# Editing a nanobody against a DUF1330 protein

The target was the DUF1330 domain-containing protein from *Lichenicoccus roseus*.

Target sequence: MMSAYLIFEFGVTDWEAYRSYSAQAGPLLVRAGAEIVAMSDNATVFEGSKPGVSAIVRFDSMEQASAFYHGDEYAPLRKLRLDATADHSCIAIPGFVMPAPP

Starting nanobody, numbered sequentially: QVQLQESGGGLVQAGGSLRLSCAASGSTLRNSIPGWYRQAPGKQRELVAAIGLEGSTSYANSVKGRFTISRDNAANTVYLQMNSLKPEDTAVYYCNVLQFLRRKGTADYWGQGTQVTVSS

Predicted structure:
């Protein structure tokens, strides 16, 4: 089983909407079996630039991460987040596993 | 379970200052984003000030430059310093804490509210 990580980055432009999004997204993440692994709104920058909030959310698979992101339950929350933020990105990457020999 | 206890409200003359406190018990305020809301009679509740996980802040336009939100993790307490108070600031002020939890998503806690009355 290969874990997946959603990595969110964005700047908050509407804190009231962002707080509402976060309150509603939390229970949905629990139902999806996801874990909030790390989160900051003032990360230490070693290189480059950062828009404000960084969050890392773990799912049990890339399929589950994709199903969450594109799912009907998340869709209205996705819109709320995008409307409350700027310079946003969200990517999914697989966790490392050691490949088994053929 | 987090419980929130607000204090510091009261009656003050216009131009005066008040400091609201919100003491949390039952869990640490680390990994949370506290906020202060207010509701005046006949109006909807509005976010007045918010403070992020690591100290970023945001304020309603009507209070910028007059109000300051802060947190003291050692005291497990959130503050709202309110300066240059105006009659328009009269409202019930509510402490809200949105806590992020590794495996339980988020938890949203509210205080009972404290009255602030600014007389002209």
């Amino acid at each position: 089983m290969m874990s997946a990580y959603l990595i969110f980055e964005f700047g908050v432009t509407d804190w009231e909407a962002y707080r509402s999004y976060s309150a509603q997204a939390g229970p949905l993440l629990v139902r999806a079996g996801a874990e909030i692994v790390a989160m900051s709104d003032n990360a230490t920058v070693f290189e480059g630039s950062k828009p404000g909030v960084s969050a890392i959310v773990r799912f049990d698979s890339m399929e589950q991460a994709s199903a969450f992101y594109h799912g009907d339950e998340y869709a209205p929350l996705r819109k709320l987040r995008l409307d409350a933020t700027a310079d946003h990105s969200c990517i999914a990457i697989p966790g490392f596993v050691m490949p088994a020999p053929p | 379970q987090v419980q929130l206890q607000e204090s510091g409200g009261g009656l003050v003359q216009a131009g005066g200052s008040l400091r609201l406190s919100c003491a949390a018990s039952g869990s640490t305020l680390r990994n949370s984003i506290p906020g202060w809301y207010r509701q005046a009679p006949g109006k909807q509740r509005e976010l007045v000030a918010a403070i992020g996980l690591e100290g970023s802040t945001s304020y309603a336009n009507s209070v910028k430059g007059r109000f300051t939100i802060s947190r003291d993790n050692a005291a497990n307490t959130v503050y709202l310093q309110m300066n240059s108070l105006k009659p328009e600031d009269t409202a019930v002020y509510y402490c809200n804490v949105l806590q992020f939890l590794r495996r339980k998503g988020t938890a949203d806690y509210w205080g009972q509210g404290t009255q602030v009355t600014v007389s002209s």

Every structure and outcome below was predicted by computer, and none was confirmed by experiment.

## N96F and K104S

This mutant was predicted to be strongly deleterious. In the binder's CDR3, Asn96 had hydrogen-bonded to target Arg19, whereas phenylalanine could only rest against it. Position 104 grazed target Val30 either way, so the likelier cause was a bulky, nonpolar ring beside the arginine.

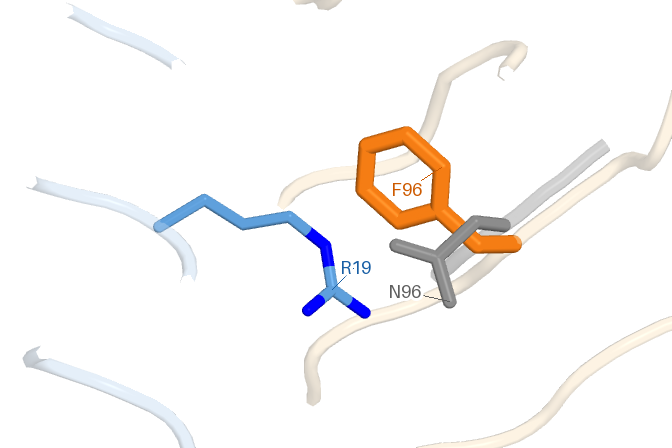
N96F beside target Arg19, with the old side chain gray, the new one orange and the target blue. In every panel, a dashed line is a polar contact in that particular model; the discussion ignores those that don't recur across predictions.

## E54K and S56H

By the model, this CDR2 pair made binding far less likely. Binder Glu54 had hydrogen-bonded to target Ser40 and Asp41, and binder Ser56 to that same aspartate. The mutant could not be placed reliably, so disruption of this polar network is only an inference.

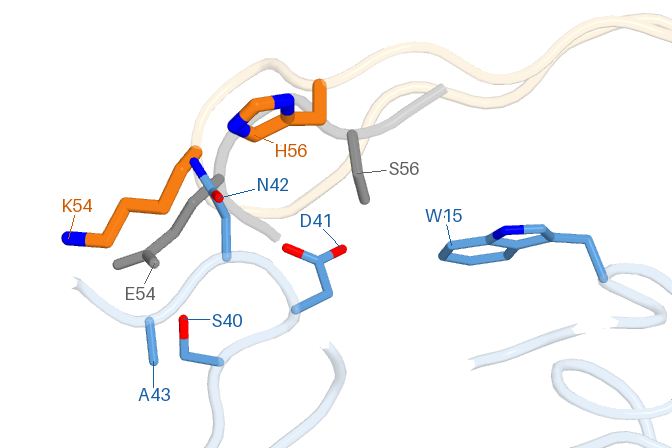
E54K and S56H with target Trp15, Ser40 and Asp41.

## G52Y, E54Q and R102Y

The prediction was strongly deleterious, with no dependable binding arrangement. Binder Gly52 had sat near target Trp15 and Asp41, where tyrosine may not fit. The edits also removed the charges of binder Glu54 and Arg102, the latter a salt-bridge partner of target Glu35.

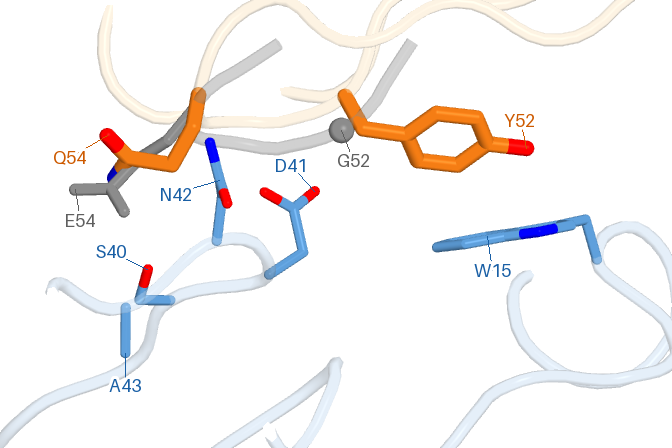
E54Q and G52Y with target Trp15, Ser40 and Asp41.

## R102Y and R103N

This mutant was less likely to bind than the incumbent, by the model. Both CDR3 arginines had formed salt bridges with target Glu35, and Arg102 had paired backbones with target Ile36. Binder Tyr102 made no lasting contact and Asn103 only brushed target Val30, suggesting that positive charge had helped anchor the loop.

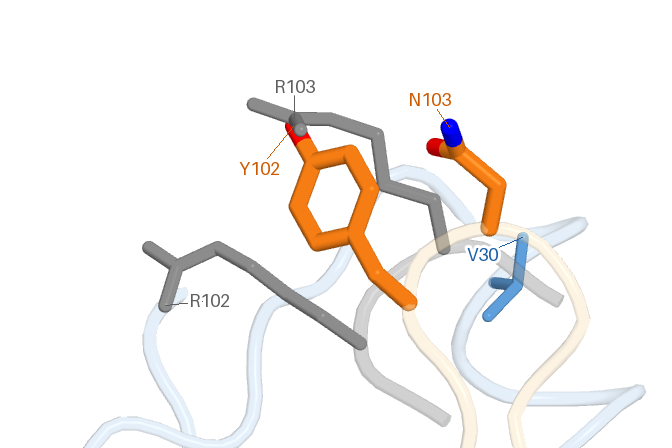
R102Y and R103N near target Val30, with the old binder overlaid on the new pose.

## S56A and R102S

These edits were predicted to be deleterious. Binder Ala56 lay against target Trp15 and Asp41 but lacked the hydroxyl to bond with the aspartate. Binder Ser102 kept the backbone pairing with target Ile36, yet offered target Glu35 a hydrogen bond in place of a salt bridge. Either loss could have mattered.

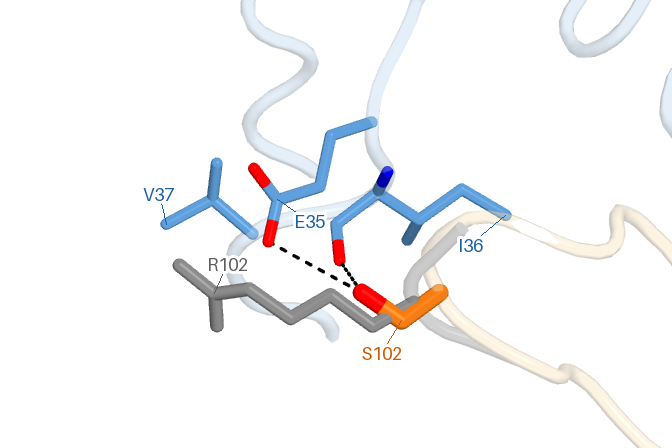
R102S with target Glu35, Ile36 and Val37.

## R103K and K104Y

The predicted effect was neutral, and the incumbent stayed. Binder Lys103 preserved the salt bridge to target Glu35, suggesting that either basic residue could serve. Position 104 still only skimmed target Val30.

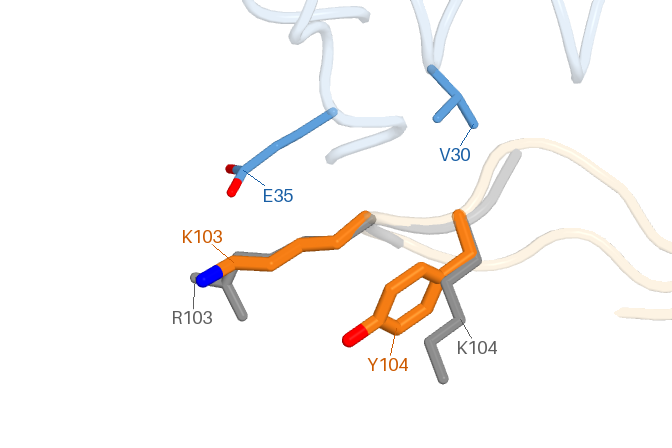
R103K and K104Y with target Val30 and Glu35.

## I33V and R102I

Binding became far less likely by the model, which gave no trustworthy pose. In CDR1, Ile33 had made a backbone hydrogen bond to target Arg19, which valine could in principle retain. Isoleucine at 102 could not supply the salt bridge to target Glu35, but the two effects could not be separated.

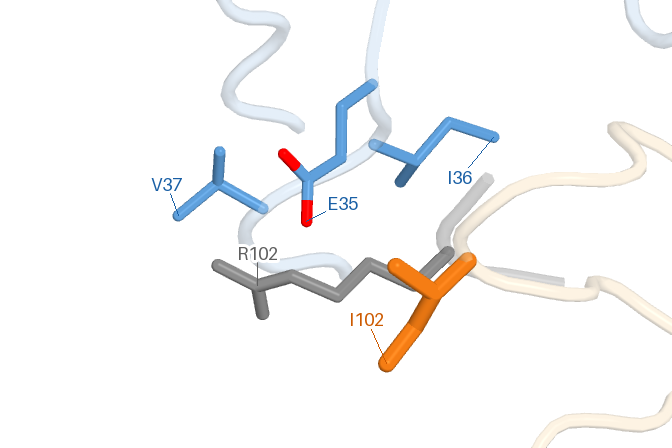
R102I alongside target Glu35, Ile36 and Val37.

## L53I and S58Q

This pair was predicted to be neutral and was not kept. Like leucine, binder Ile53 gave target Met39 a hydrophobic partner and made a backbone hydrogen bond to target Asp41. Binder Gln58 lay against target Trp15, as serine had. Extra contacts nearby brought no evident gain.

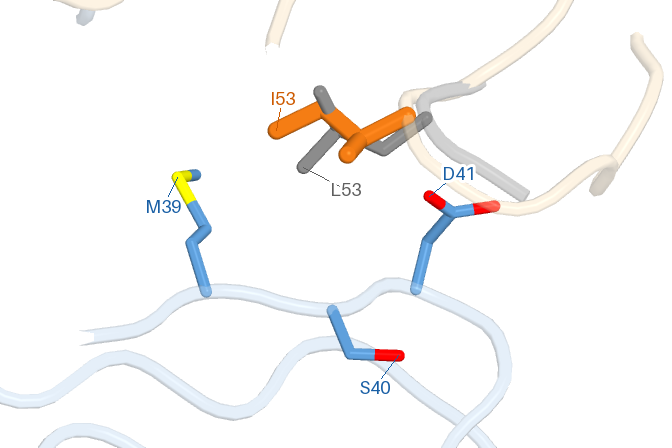
L53I with target Met39, Ser40 and Asp41.

## E54Y and S58R

The model found this mutant far less likely to bind. Binder Tyr54 leaned on target Ser40 instead of hydrogen-bonding to it, though it made backbone bonds to target Asp41 and Asn42. The binder's new Arg58 still touched target Trp15. The lost serine bond or a more positive CDR2 may have been responsible.

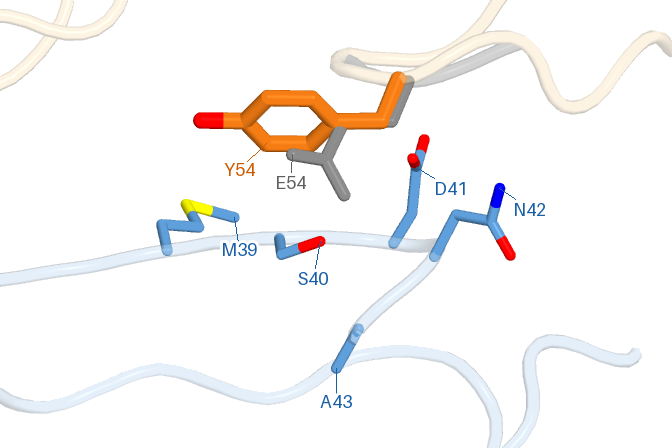
E54Y beside target Met39 through Ala43.

## L101W and K104R

This mutant was predicted to be beneficial and became the incumbent. Its edited residues only grazed target Ile36 and Val30, before and after, so their contacts did not explain the gain. The effect may have been indirect: binder Glu54 settled against target Ser40, and new backbone hydrogen bonds linked binder Ser56 to target Asp41 and binder Thr106 to target Gly26.

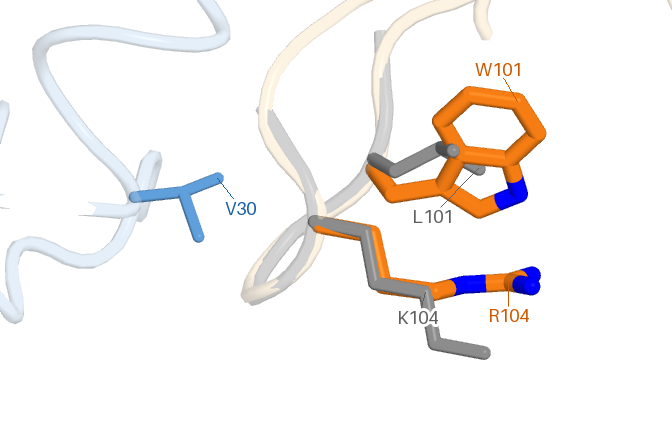
L101W and K104R with target Val30.

## G35Y, S56D and T106Q

Against the new incumbent, these edits were predicted to be strongly deleterious. The pose was uncertain, so any reason is tentative. Binder Tyr35 added bulk near target Arg19, and binder Asp56 may have repelled target Asp41. Glutamine may also have been too long to reproduce binder Thr106's hydrogen bonds to the target's helical backbone at Ser22, Ala23 and Gly26.

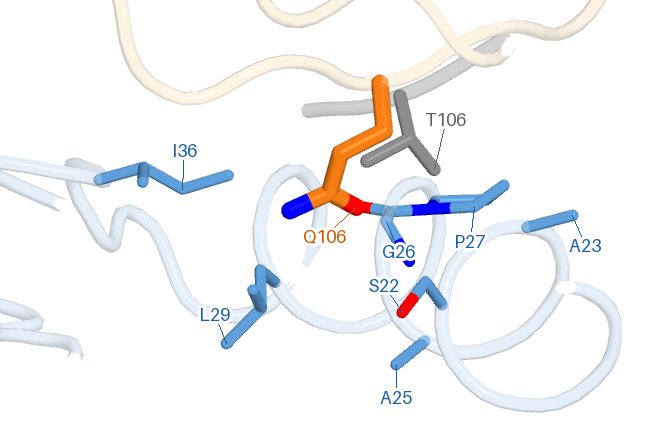
T106Q overlaid on the earlier design's pose, near target Ser22, Ala23 and Gly26.

## S58T and R102G

By the model, this mutant was far less likely to bind. Binder Thr58 stayed against target Trp15. Binder Gly102 still paired backbones with target Ile36 but lost the bridge to target Glu35 and the contact with target Val37. Hydrogen bonds also disappeared in all three CDRs. Backbone pairing alone was apparently insufficient at 102.

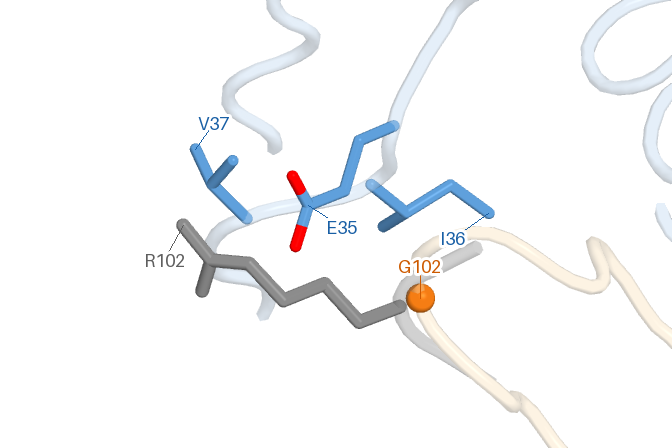
R102G with target Glu35, Ile36 and Val37.

## I33L, P34Q and Q99L

The trio was predicted to be beneficial and was carried forward. Binder Ile33 had lain against target Tyr18 and Arg19, whereas Leu33 met target Trp15 and Tyr18, an aromatic surface suited to leucine. Position 99 made no lasting contact either way.

Target Arg19 lost hydrogen bonds with binder positions 33, 34 and 96 but gained a salt bridge to binder Asp108, while binder Ala50 reached target Trp15. That exchange may explain the gain, though no single edit can be credited.

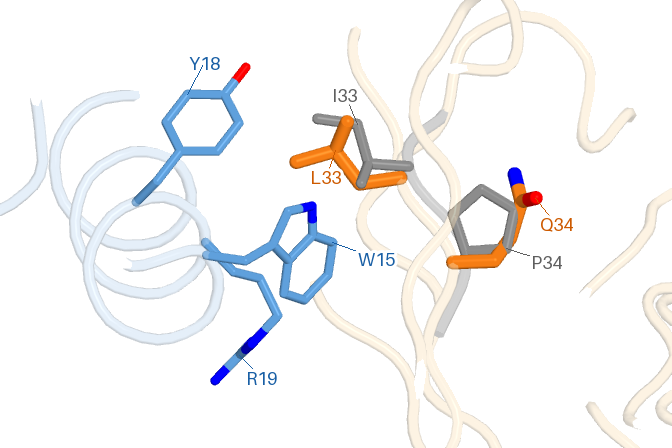
I33L and P34Q with target Trp15, Tyr18 and Arg19.

## Q34A and A107G

This mutant was more likely to bind, by the model, and took over as incumbent. Binder Gln34 had only brushed target Trp15, and neither new residue held a contact. The smaller side chains perhaps let their neighbors settle: binder Leu33 reached target Arg19, binder Leu47 returned to target Glu16, and binder Ser56 regained its backbone bond to target Asp41.

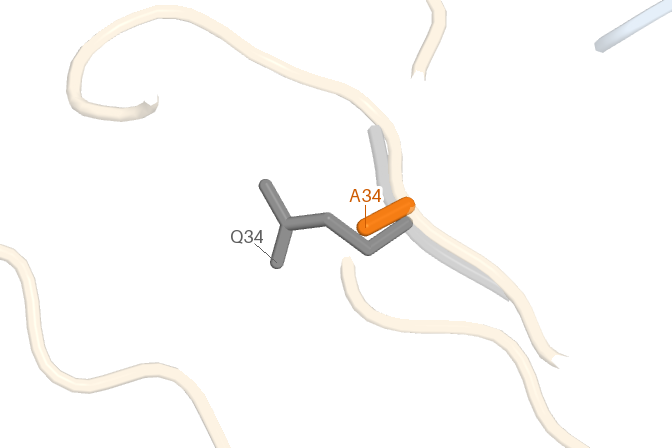
Q34A, with no target residue near enough to draw.

## S56T and D108T

A strongly deleterious prediction followed these edits. Binder Thr108 could not replace aspartate's salt bridge to target Arg19. Binder Thr56 stayed on target Trp15 but bonded only to the backbone of target Asp41, which serine had engaged more fully. New CDR1 backbone bonds to target Arg19 evidently did not compensate.

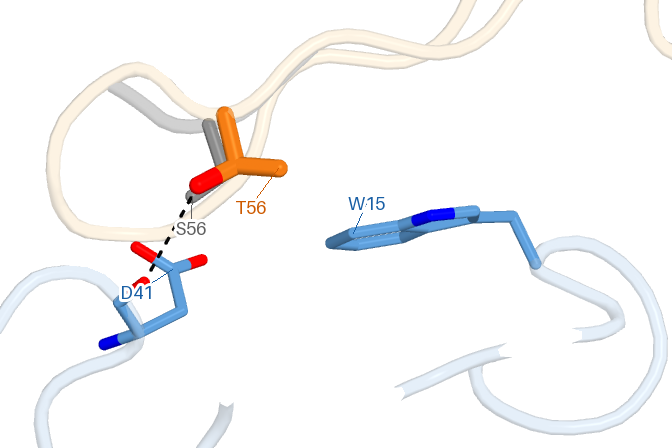
S56T with target Trp15 and Asp41.

## A50T and R102Y

The model made this mutant far less likely to bind. Binder Thr50 touched target Trp15, as alanine had. Binder Tyr102 remained against target Val37 but lost the bonds to target Glu35 and Ile36, and framework Tyr37 lost its hydrogen bond to target Arg19. Removing the binder's arginine was again a plausible cause.

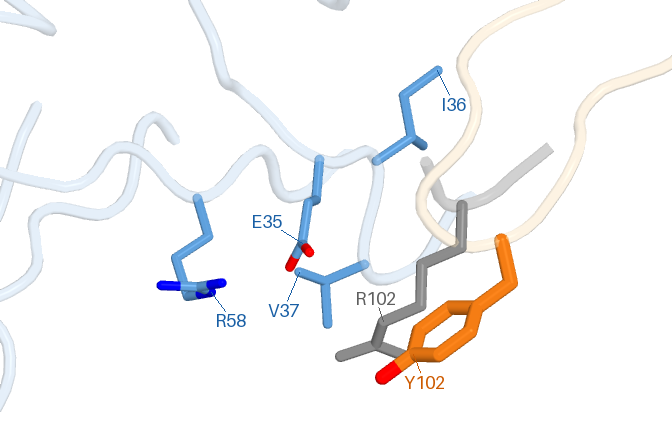
R102Y with target Glu35, Ile36, Val37 and Arg58.

## The design with I33L, P34A, Q99L, L101W, K104R and A107G

The best design carried these edits and was far more likely to bind than the starting nanobody, by the model.

Final sequence: QVQLQESGGGLVQAGGSLRLSCAASGSTLRNSLAGWYRQAPGKQRELVAAIGLEGSTSYANSVKGRFTISRDNAANTVYLQMNSLKPEDTAVYYCNVLLFWRRRGTGDYWGQGTQVTVSS

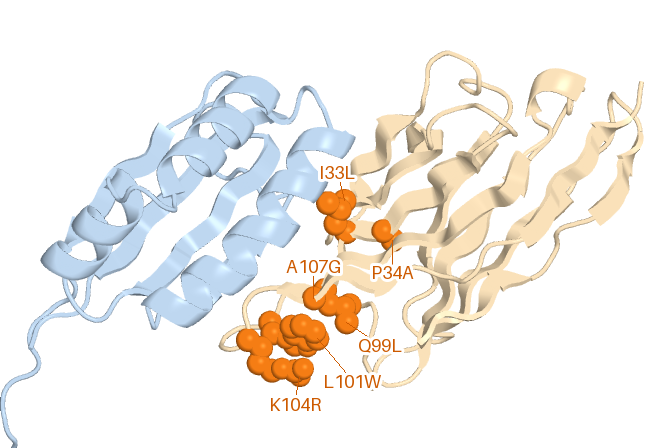
The final complex, with the target pale blue, the binder pale orange and side chains that differ from the start as orange spheres.

## What this target wants from a binder

Because edits always came in groups, each preference is an inference. The predictions favored complementary charges in CDR3: arginine at 102 and arginine or lysine at 103 facing target Glu35, and aspartate at 108 facing target Arg19. Along the target helix, binder Tyr37 and Thr106 supplied hydrogen bonds.

In CDR2, they favored keeping Glu54 and the small hydroxyl side chain of Ser56 against target Ser40 and Asp41. Hydrophobic residues completed the interface, with binder Leu33, Leu47 and Ala50 around target Trp15, binder Leu98 on target Ser22 and Ala23, and binder Phe100 plus leucine or isoleucine at 53 on target Met39.

Predicted gains came from editing CDR1 positions 33 and 34 and CDR3 positions with little direct contact. The predictions argued against replacing binder Glu54, Ser56 or Arg102, since every mutant that did so fared worse, and suggested avoiding aromatic bulk at binder positions 35, 52 and 96.